User: The target is a head-tail adaptor protein from Bacillaceae: MINAGHFNKRIEIEAFKGDFDDNGMWVEDWFPFTKAMAFIQVKQLKEVSENDVQTREGYTEMTIRQNKKTMAIETGMRVKQKVFGQELLYKVDDIDYRPNDNKYMTLKCIKE

The starting design is an 81-residue minibinder: MTKEEGLAVLEKAIREMDAGKADDPIEDVEVDGKLEIAVELLDDGLFLINWELKTGKNSYTEIPLTADEAIAKVKEILENN

Co-folded model of the target and the binder:
């Protein structure tokens, strides 16, 4: 069950895009896209025991509220989380829309 | 930033969000290097507030607040921490 207290981590979502600077030069960089309060859960990949000796690292699920801006988030965008002088960076690898209530969505992120 | 600066930032942000003038539905500040306060505007026009101390202690508003209530709550959080 999700309650309001779980959405206690502030994140910034950034999009990688190109634009022309003041000199007319094409530059590519991360630009602010939106902000959200997130419920952040570090998950482990399921242990895959077939031929797989890989120790797949966990991924991080970030559940956020749906709104006009967050619904426009795309895979490949970056999530930035600042915590008391630290900056954590994640890549949005997949997006799961919660089918039952249309209020929340989960960003499946890989920590970089 | 100082408590006075943090209040000014959050109060302005709450007023702008309430008036439909804000680009993002969230504003946050870090006060005195030890307290983070975040304010979020919900789709129904009410606000939630989360705060966290550097020690890891945190709390939040369980019931969404009006803009005036949110500003008052921010002041209370700053006075108590």
């Amino acid at each position: 069950m999700i309650n309001a207290g779980h959405f206690n981590k502030r994140i910034e979502i950034e999009a990688f895009k190109g634009d022309f600077d003041d000199n007319g030069m094409w530059v590519e960089d991360w630009f602010p896209f939106t902000k959200a309060m997130a419920f952040i859960q570090v998950k482990q990949l399921k242990e895959v025991s077939e031929n797989d000796v890989q120790t797949r690292e966990g991924y991080t699920e970030m559940t956020i509220r749906q709104n006009k801006k967050t619904m426009a988030i795309e895979t490949g965008m970056r999530v930035k989380q600042k915590v008391f002088g630290q900056e954590l960076l994640y890549k949005v690898d997949d997006i799961d829309y919660r089918p039952n209530d249309n209020k929340y969505m989960t960003l499946k992120c890989i920590k970089e | 930033m100082t408590k006075e600066e943090g209040l000014a930032v959050l109060e302005k942000a709450i007023r702008e969000m309430d008036a439909g003038k804000a680009d993002d539905p969230i504003e946050d500040v870090e006060v005195d290097g030890k307290l983070e306060i975040a304010v979020e505007l919900l789709d129904d026009g009410l606000f939630l507030i989360n705060w966290e101390l550097k020690t890891g202690k945190n709390s939040y508003t369980e019931i969404p607040l009006t803009a005036d209530e949110a500003i008052a709550k921010v002041k209370e959080i700053l006075e108590n921490n």

Where do they meet?

Model: Four binder strands and nearby loops cover a target surface that mixes positive side chains (R10, K35, R65, K69) with nonpolar ones (A4, A36, M37, F84). All structures and outcomes here are computed predictions, not laboratory measurements. Each trial makes substitutions in the binder and is compared with the running best.

User: Is binding lower or higher after L to W at position 35?

Model: Neither; it is predicted to be essentially the same. On the binder's second strand, L35 only grazes target F84, and tryptophan finds no lasting contact, so the large ring seems to have little to rest against. The starting design remains the running best.

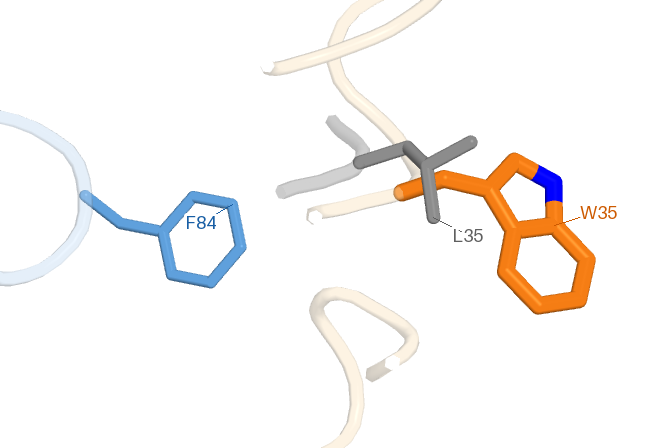
L to W at position 35 beside target F84, with the old side chain gray, the new one orange and the target's residues blue. Each close-up shows one of several predicted models, with close polar atoms joined by dashes; a bond that most other predictions lack is treated as absent in the text.

User: Would a variant with E to A at position 36 outcompete the running best?

Model: Yes, the prediction is that it would. On the second strand, E36 only brushes target R10, K82 and F84, whereas alanine settles against F84. Binder E30 also gains a hydrogen bond to the F84 backbone, and binder D28 a salt bridge to target K35. A small nonpolar side chain may let the surfaces fit more closely. This substitution is carried forward.

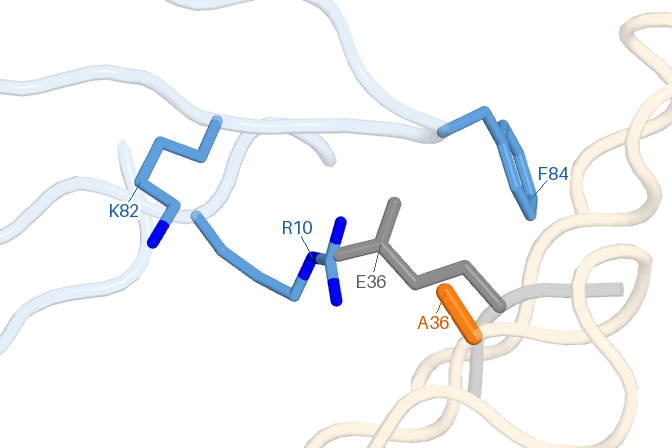
E to A at position 36, with target R10, K82 and F84.

User: Quick question: do L to Y at position 48 and Y to E at position 60 improve binding?

Model: No, predicted binding stays about the same. On the third strand, L48 skims target A4 and R65, while tyrosine rests on A4 and hydrogen bonds to its backbone. On the fourth, position 60 lies against target G5 with either side chain. Binder E30 loses its hydrogen bond to target F84, so gains and losses may cancel. Neither substitution is kept.

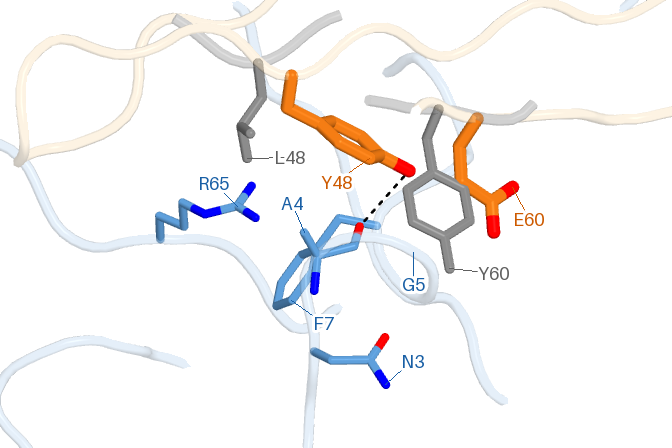
L to Y at position 48 and Y to E at position 60, with target A4, G5 and R65.

User: Hypothetically, would D to I at position 28 make binding worse or better?

Model: Far better, in the prediction. On the first strand, D28 forms salt bridges with target R10 and K35. Isoleucine gives up both but still lies against R10, probably suiting the hydrocarbon stretch of the arginine. Binder E30 now pairs with R10's charge, and binder A36 also touches R10. That division of labour may explain the gain. I28 joins A36 in the running best.

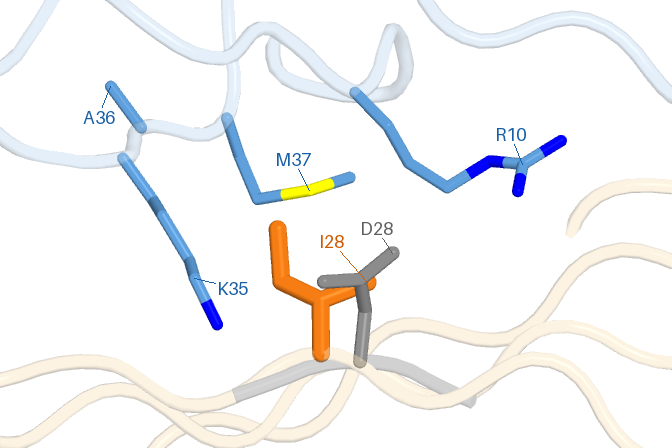
D to I at position 28, with target R10, K35, A36 and M37.

User: Is binding lower or higher after E to P at position 52?

Model: Much lower, as modelled. On the third strand, E52 makes a salt bridge with target R10 and leans on F84. Proline holds neither contact, and the binder shifts on the target. Lacking a backbone amide hydrogen, proline may also disrupt the strand. E52 stays.

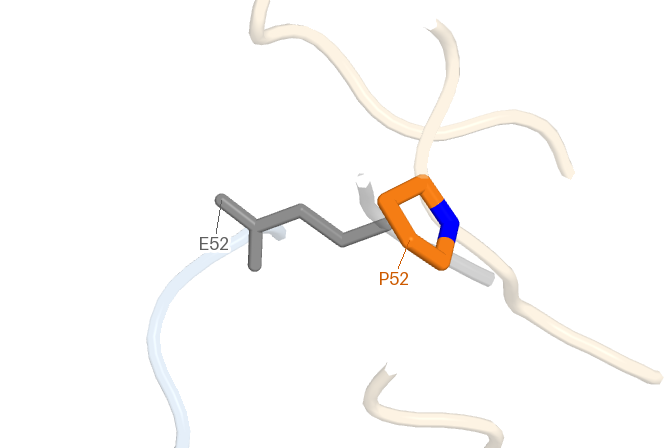
E to P at position 52, with the old binder laid onto the new pose.

User: Would P to Q at position 25 plus E to S at position 27 outcompete the running best?

Model: Plausibly not; they are predicted to be evenly matched. Loop position 25 touches target N67 either way. On the first strand, serine loses E27's salt bridge to target K35, while binder I28 gains contact with that lysine. The bridge seems dispensable in this combination. Neither substitution is carried forward.

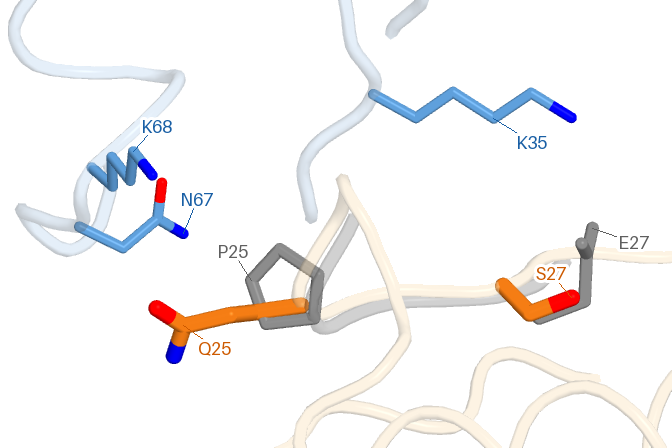
P to Q at position 25 and E to S at position 27, with target K35, N67 and K68.

User: Does K to W at position 54 make the binder bind better?

Model: No, computed binding is about the same. This loop position rests on target F84 as either lysine or tryptophan, suggesting that lysine's carbon chain already provides what contact is useful. K54 stays.

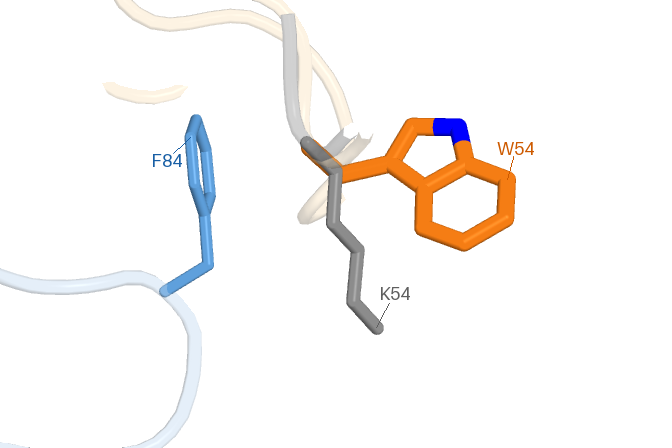
K to W at position 54, with target F84.

User: Would E to D at both positions 30 and 40 make binding worse or better?

Model: Far worse, by prediction. First-strand E30 pairs with target R10 and touches F84; second-strand E40 both pairs with and lies along target R65. The aspartates keep both salt bridges but lose the packing, and binder L48 loses contact with target A4. Being one carbon shorter appears costly, though the blame cannot be assigned to either position. Both glutamates stay.

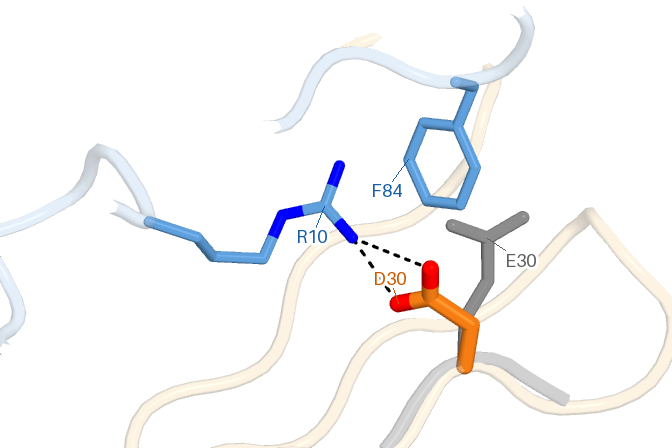
E to D at position 30, with target R10 and F84.

User: Is binding lower or higher after D to E at position 23?

Model: Neither; the prediction is essentially unchanged. Both acids only graze target K69 from a binder loop, so the added length seems to buy nothing. D23 stays.

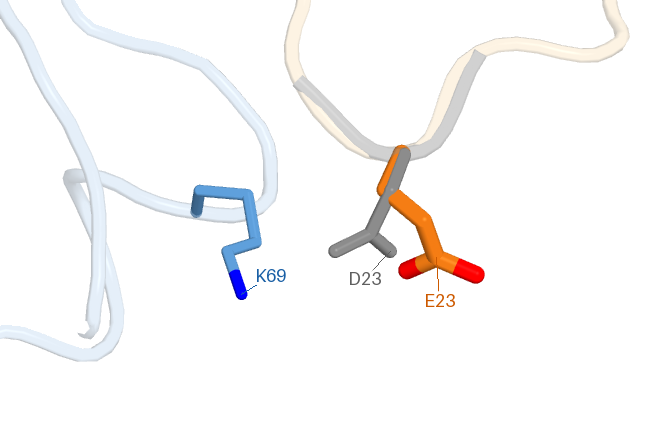
D to E at position 23, with target K69.

User: Would V to A at position 29 with L to R at position 48 outcompete the running best?

Model: No, it is predicted to lose by a wide margin. First-strand V29 has no lasting target contact, and L48 sits against target A4. The variant cannot be placed reliably, so its contacts are unknown. Arginine might be repelled by target R65, or alanine might weaken the binder's fold. Both are dropped.

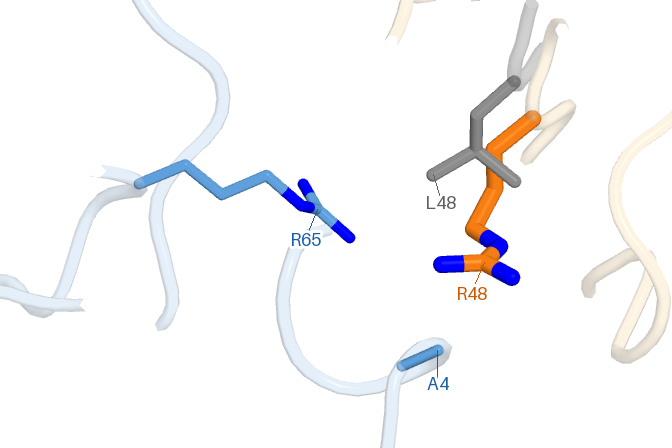
L to R at position 48, with target A4 and R65.

User: Quick question: does E to Y at position 40 improve binding?

Model: No, predicted binding is far worse. Tyrosine still lies against target R65 but cannot form glutamate's salt bridge. With no other contacts changing, the lost charge pairing is the likely cause. E40 stays.

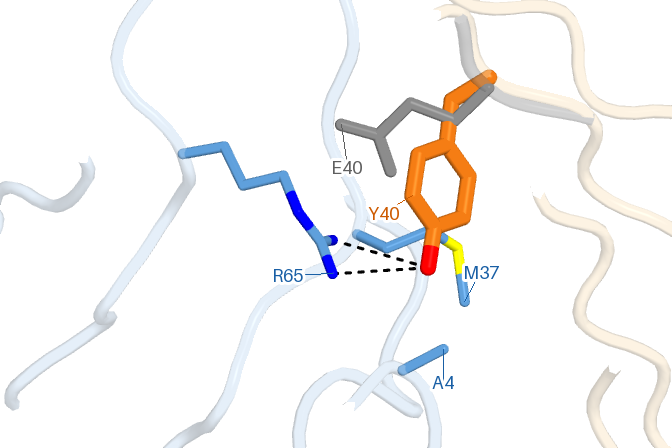
E to Y at position 40, with target A4, M37 and R65.

User: Hypothetically, would A to M at position 36 make binding worse or better?

Model: Worse, as computed. Methionine keeps alanine's contacts with target R10 and F84 and adds K82 and V83. However, binder E30 loses its salt bridge to R10, and binder P25 and L48 part from target N67 and A4. The extra bulk may hold other parts of the interface apart. A36 stays.

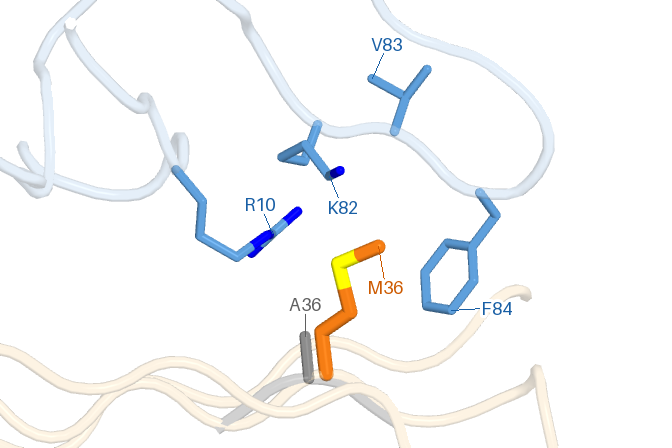
A to M at position 36, with target R10, K82, V83 and F84.

User: Is binding lower or higher after K to R at position 34?

Model: Neither; it is expected to be about the same. This second-strand position keeps its positive charge and only skims target F84 in both forms. The running best is unchanged.

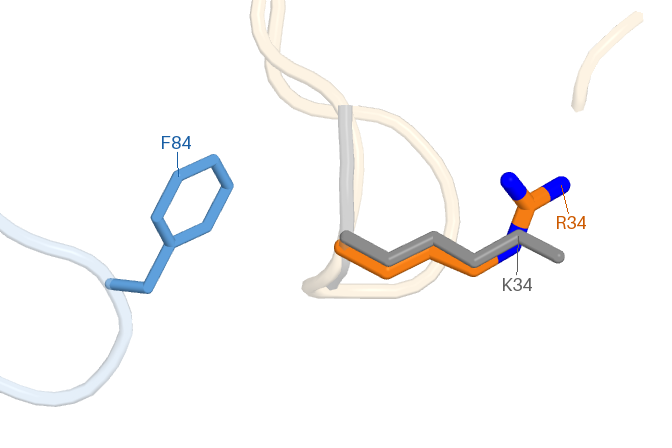
K to R at position 34, with target F84.

User: Would A to S at position 36 with E to Q at position 40 outcompete the running best?

Model: No, the prediction puts it far behind. Serine keeps the contacts with target R10 and F84 and adds a hydrogen bond to R10. Glutamine loses both the salt bridge and the packing with target R65, touching M37 instead. That loss is a plausible cause, although this pair does not isolate it. Neither is kept.

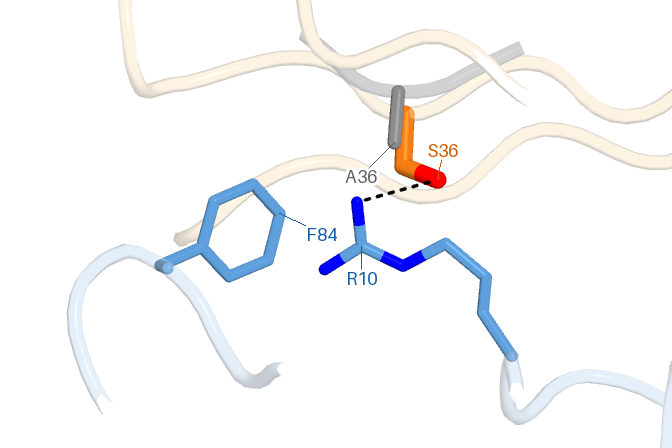
A to S at position 36, with target R10 and F84.

User: Do I to W at position 26 and E to M at position 30 make the binder bind better?

Model: No, modelled binding is much worse. On the first strand, I26 sits against target K35 and A36, while E30 pairs with target R10 and touches F84. The variant has no trustworthy placement from which to read contacts. Tryptophan may be too bulky, and methionine removes a negative charge, but either explanation is tentative. Both are dropped.

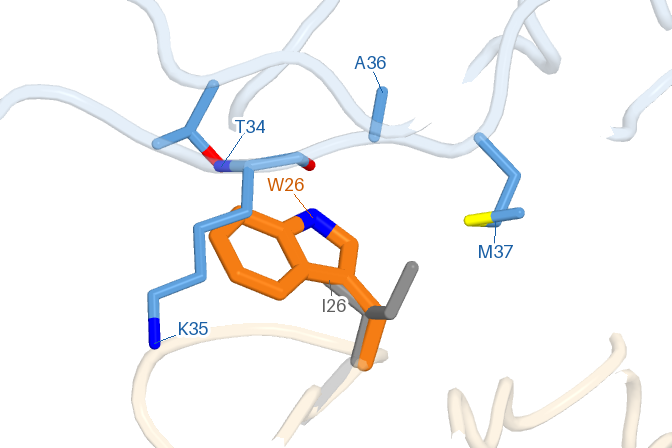
I to W at position 26, with the variant laid onto the earlier design's pose beside target T34, K35, A36 and M37.

User: Would E to Y at position 40 with K to I at position 54 make binding worse or better?

Model: Worse, according to the prediction. Tyrosine again touches target R65 without a salt bridge, and isoleucine rests on target F84 as lysine does. The setback is smaller than with tyrosine alone, which the contacts do not explain. Neither is carried forward.

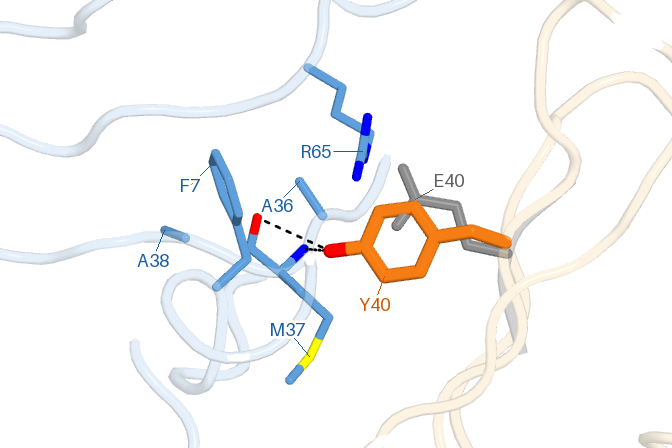
E to Y at position 40, with target F7, M37 and R65.

User: Is binding lower or higher after D to F at position 24 and I to V at position 26?

Model: Higher, as predicted. In its loop, D24 hydrogen bonds to target T34 and pairs with K69. Phenylalanine instead spreads over target P32, F33, T34 and K35, while valine keeps isoleucine's contacts with target K35 and A36. The ring's broad packing may outweigh the losses, which include binder E30's salt bridge to target R10, but neither substitution is tested alone. Both enter the running best.

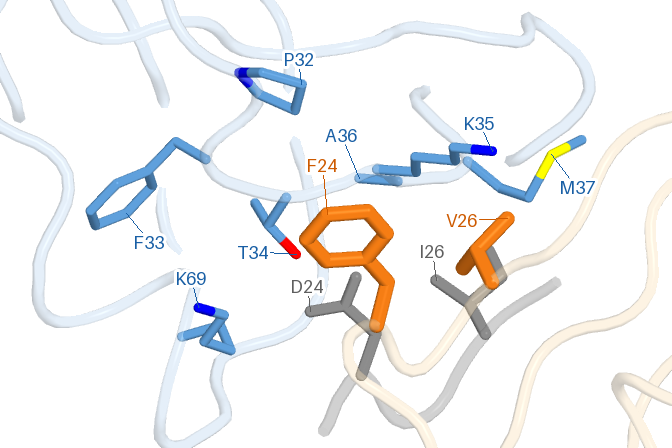
D to F at position 24 and I to V at position 26, with target P32, F33, T34, K35, A36 and K69.

User: Would E to Q at position 40 alone outcompete the running best?

Model: No, it is expected to lose heavily. Glutamine is about the size of glutamate but neutral; it loses the salt bridge and only brushes target R65 and M37. Binder N50 gains a hydrogen bond to the backbone of target F7, apparently too little to compensate. This points to charge as a key requirement at position 40, and E40 stays.

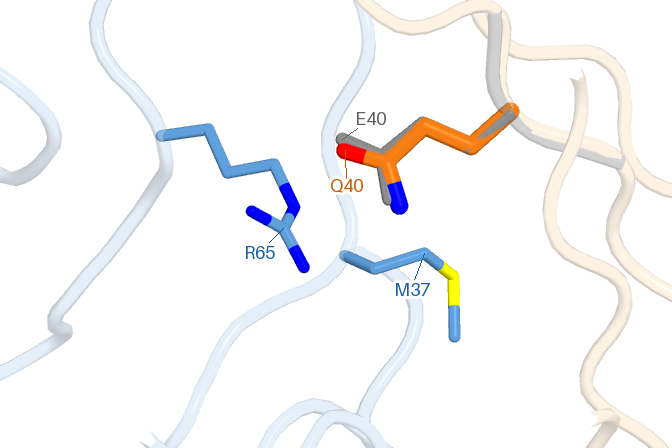
E to Q at position 40, with target M37 and R65.

User: Which design ranks best overall?

Model: The one combining D to F at position 24, I to V at position 26, D to I at position 28 and E to A at position 36. It is predicted to bind far better than the start, with a confidently modelled interface. Its sequence is: MTKEEGLAVLEKAIREMDAGKADFPVEIVEVDGKLAIAVELLDDGLFLINWELKTGKNSYTEIPLTADEAIAKVKEILENN

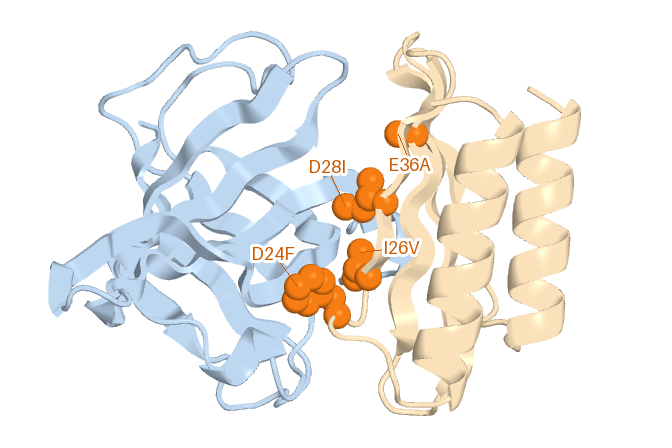
The whole final complex, with the target pale blue, the binder pale orange and the side chains that differ from the start as orange spheres.

User: What does this target want from a binder?

Model: The predictions favor well-placed glutamates facing the target's arginines, with close nonpolar packing around them. The clearest case is binder E40 against target R65, where tyrosine and glutamine each cost a great deal. Binder E52 pairs with target R10, though its only replacement, proline, may affect the backbone as well as the charge. Yet not every acid helps: near R10, the predictions prefer isoleucine at position 28 and alanine at position 36, which also meets target F84.

Along the target strand from P32 to A36, they favor aromatic F24 together with compact V26. Binder E30 and K54 add packing on target F84, while the substitutions tried at binder positions 23, 25, 27, 34, 35 and 54 make little difference.

They argue against neutral residues at position 40, proline at position 52 and bulk at position 36. Shortening the glutamates at 30 and 40, combining A29 with R48, and combining W26 with M30 are also disfavored in the binder, though each is tested only as a pair.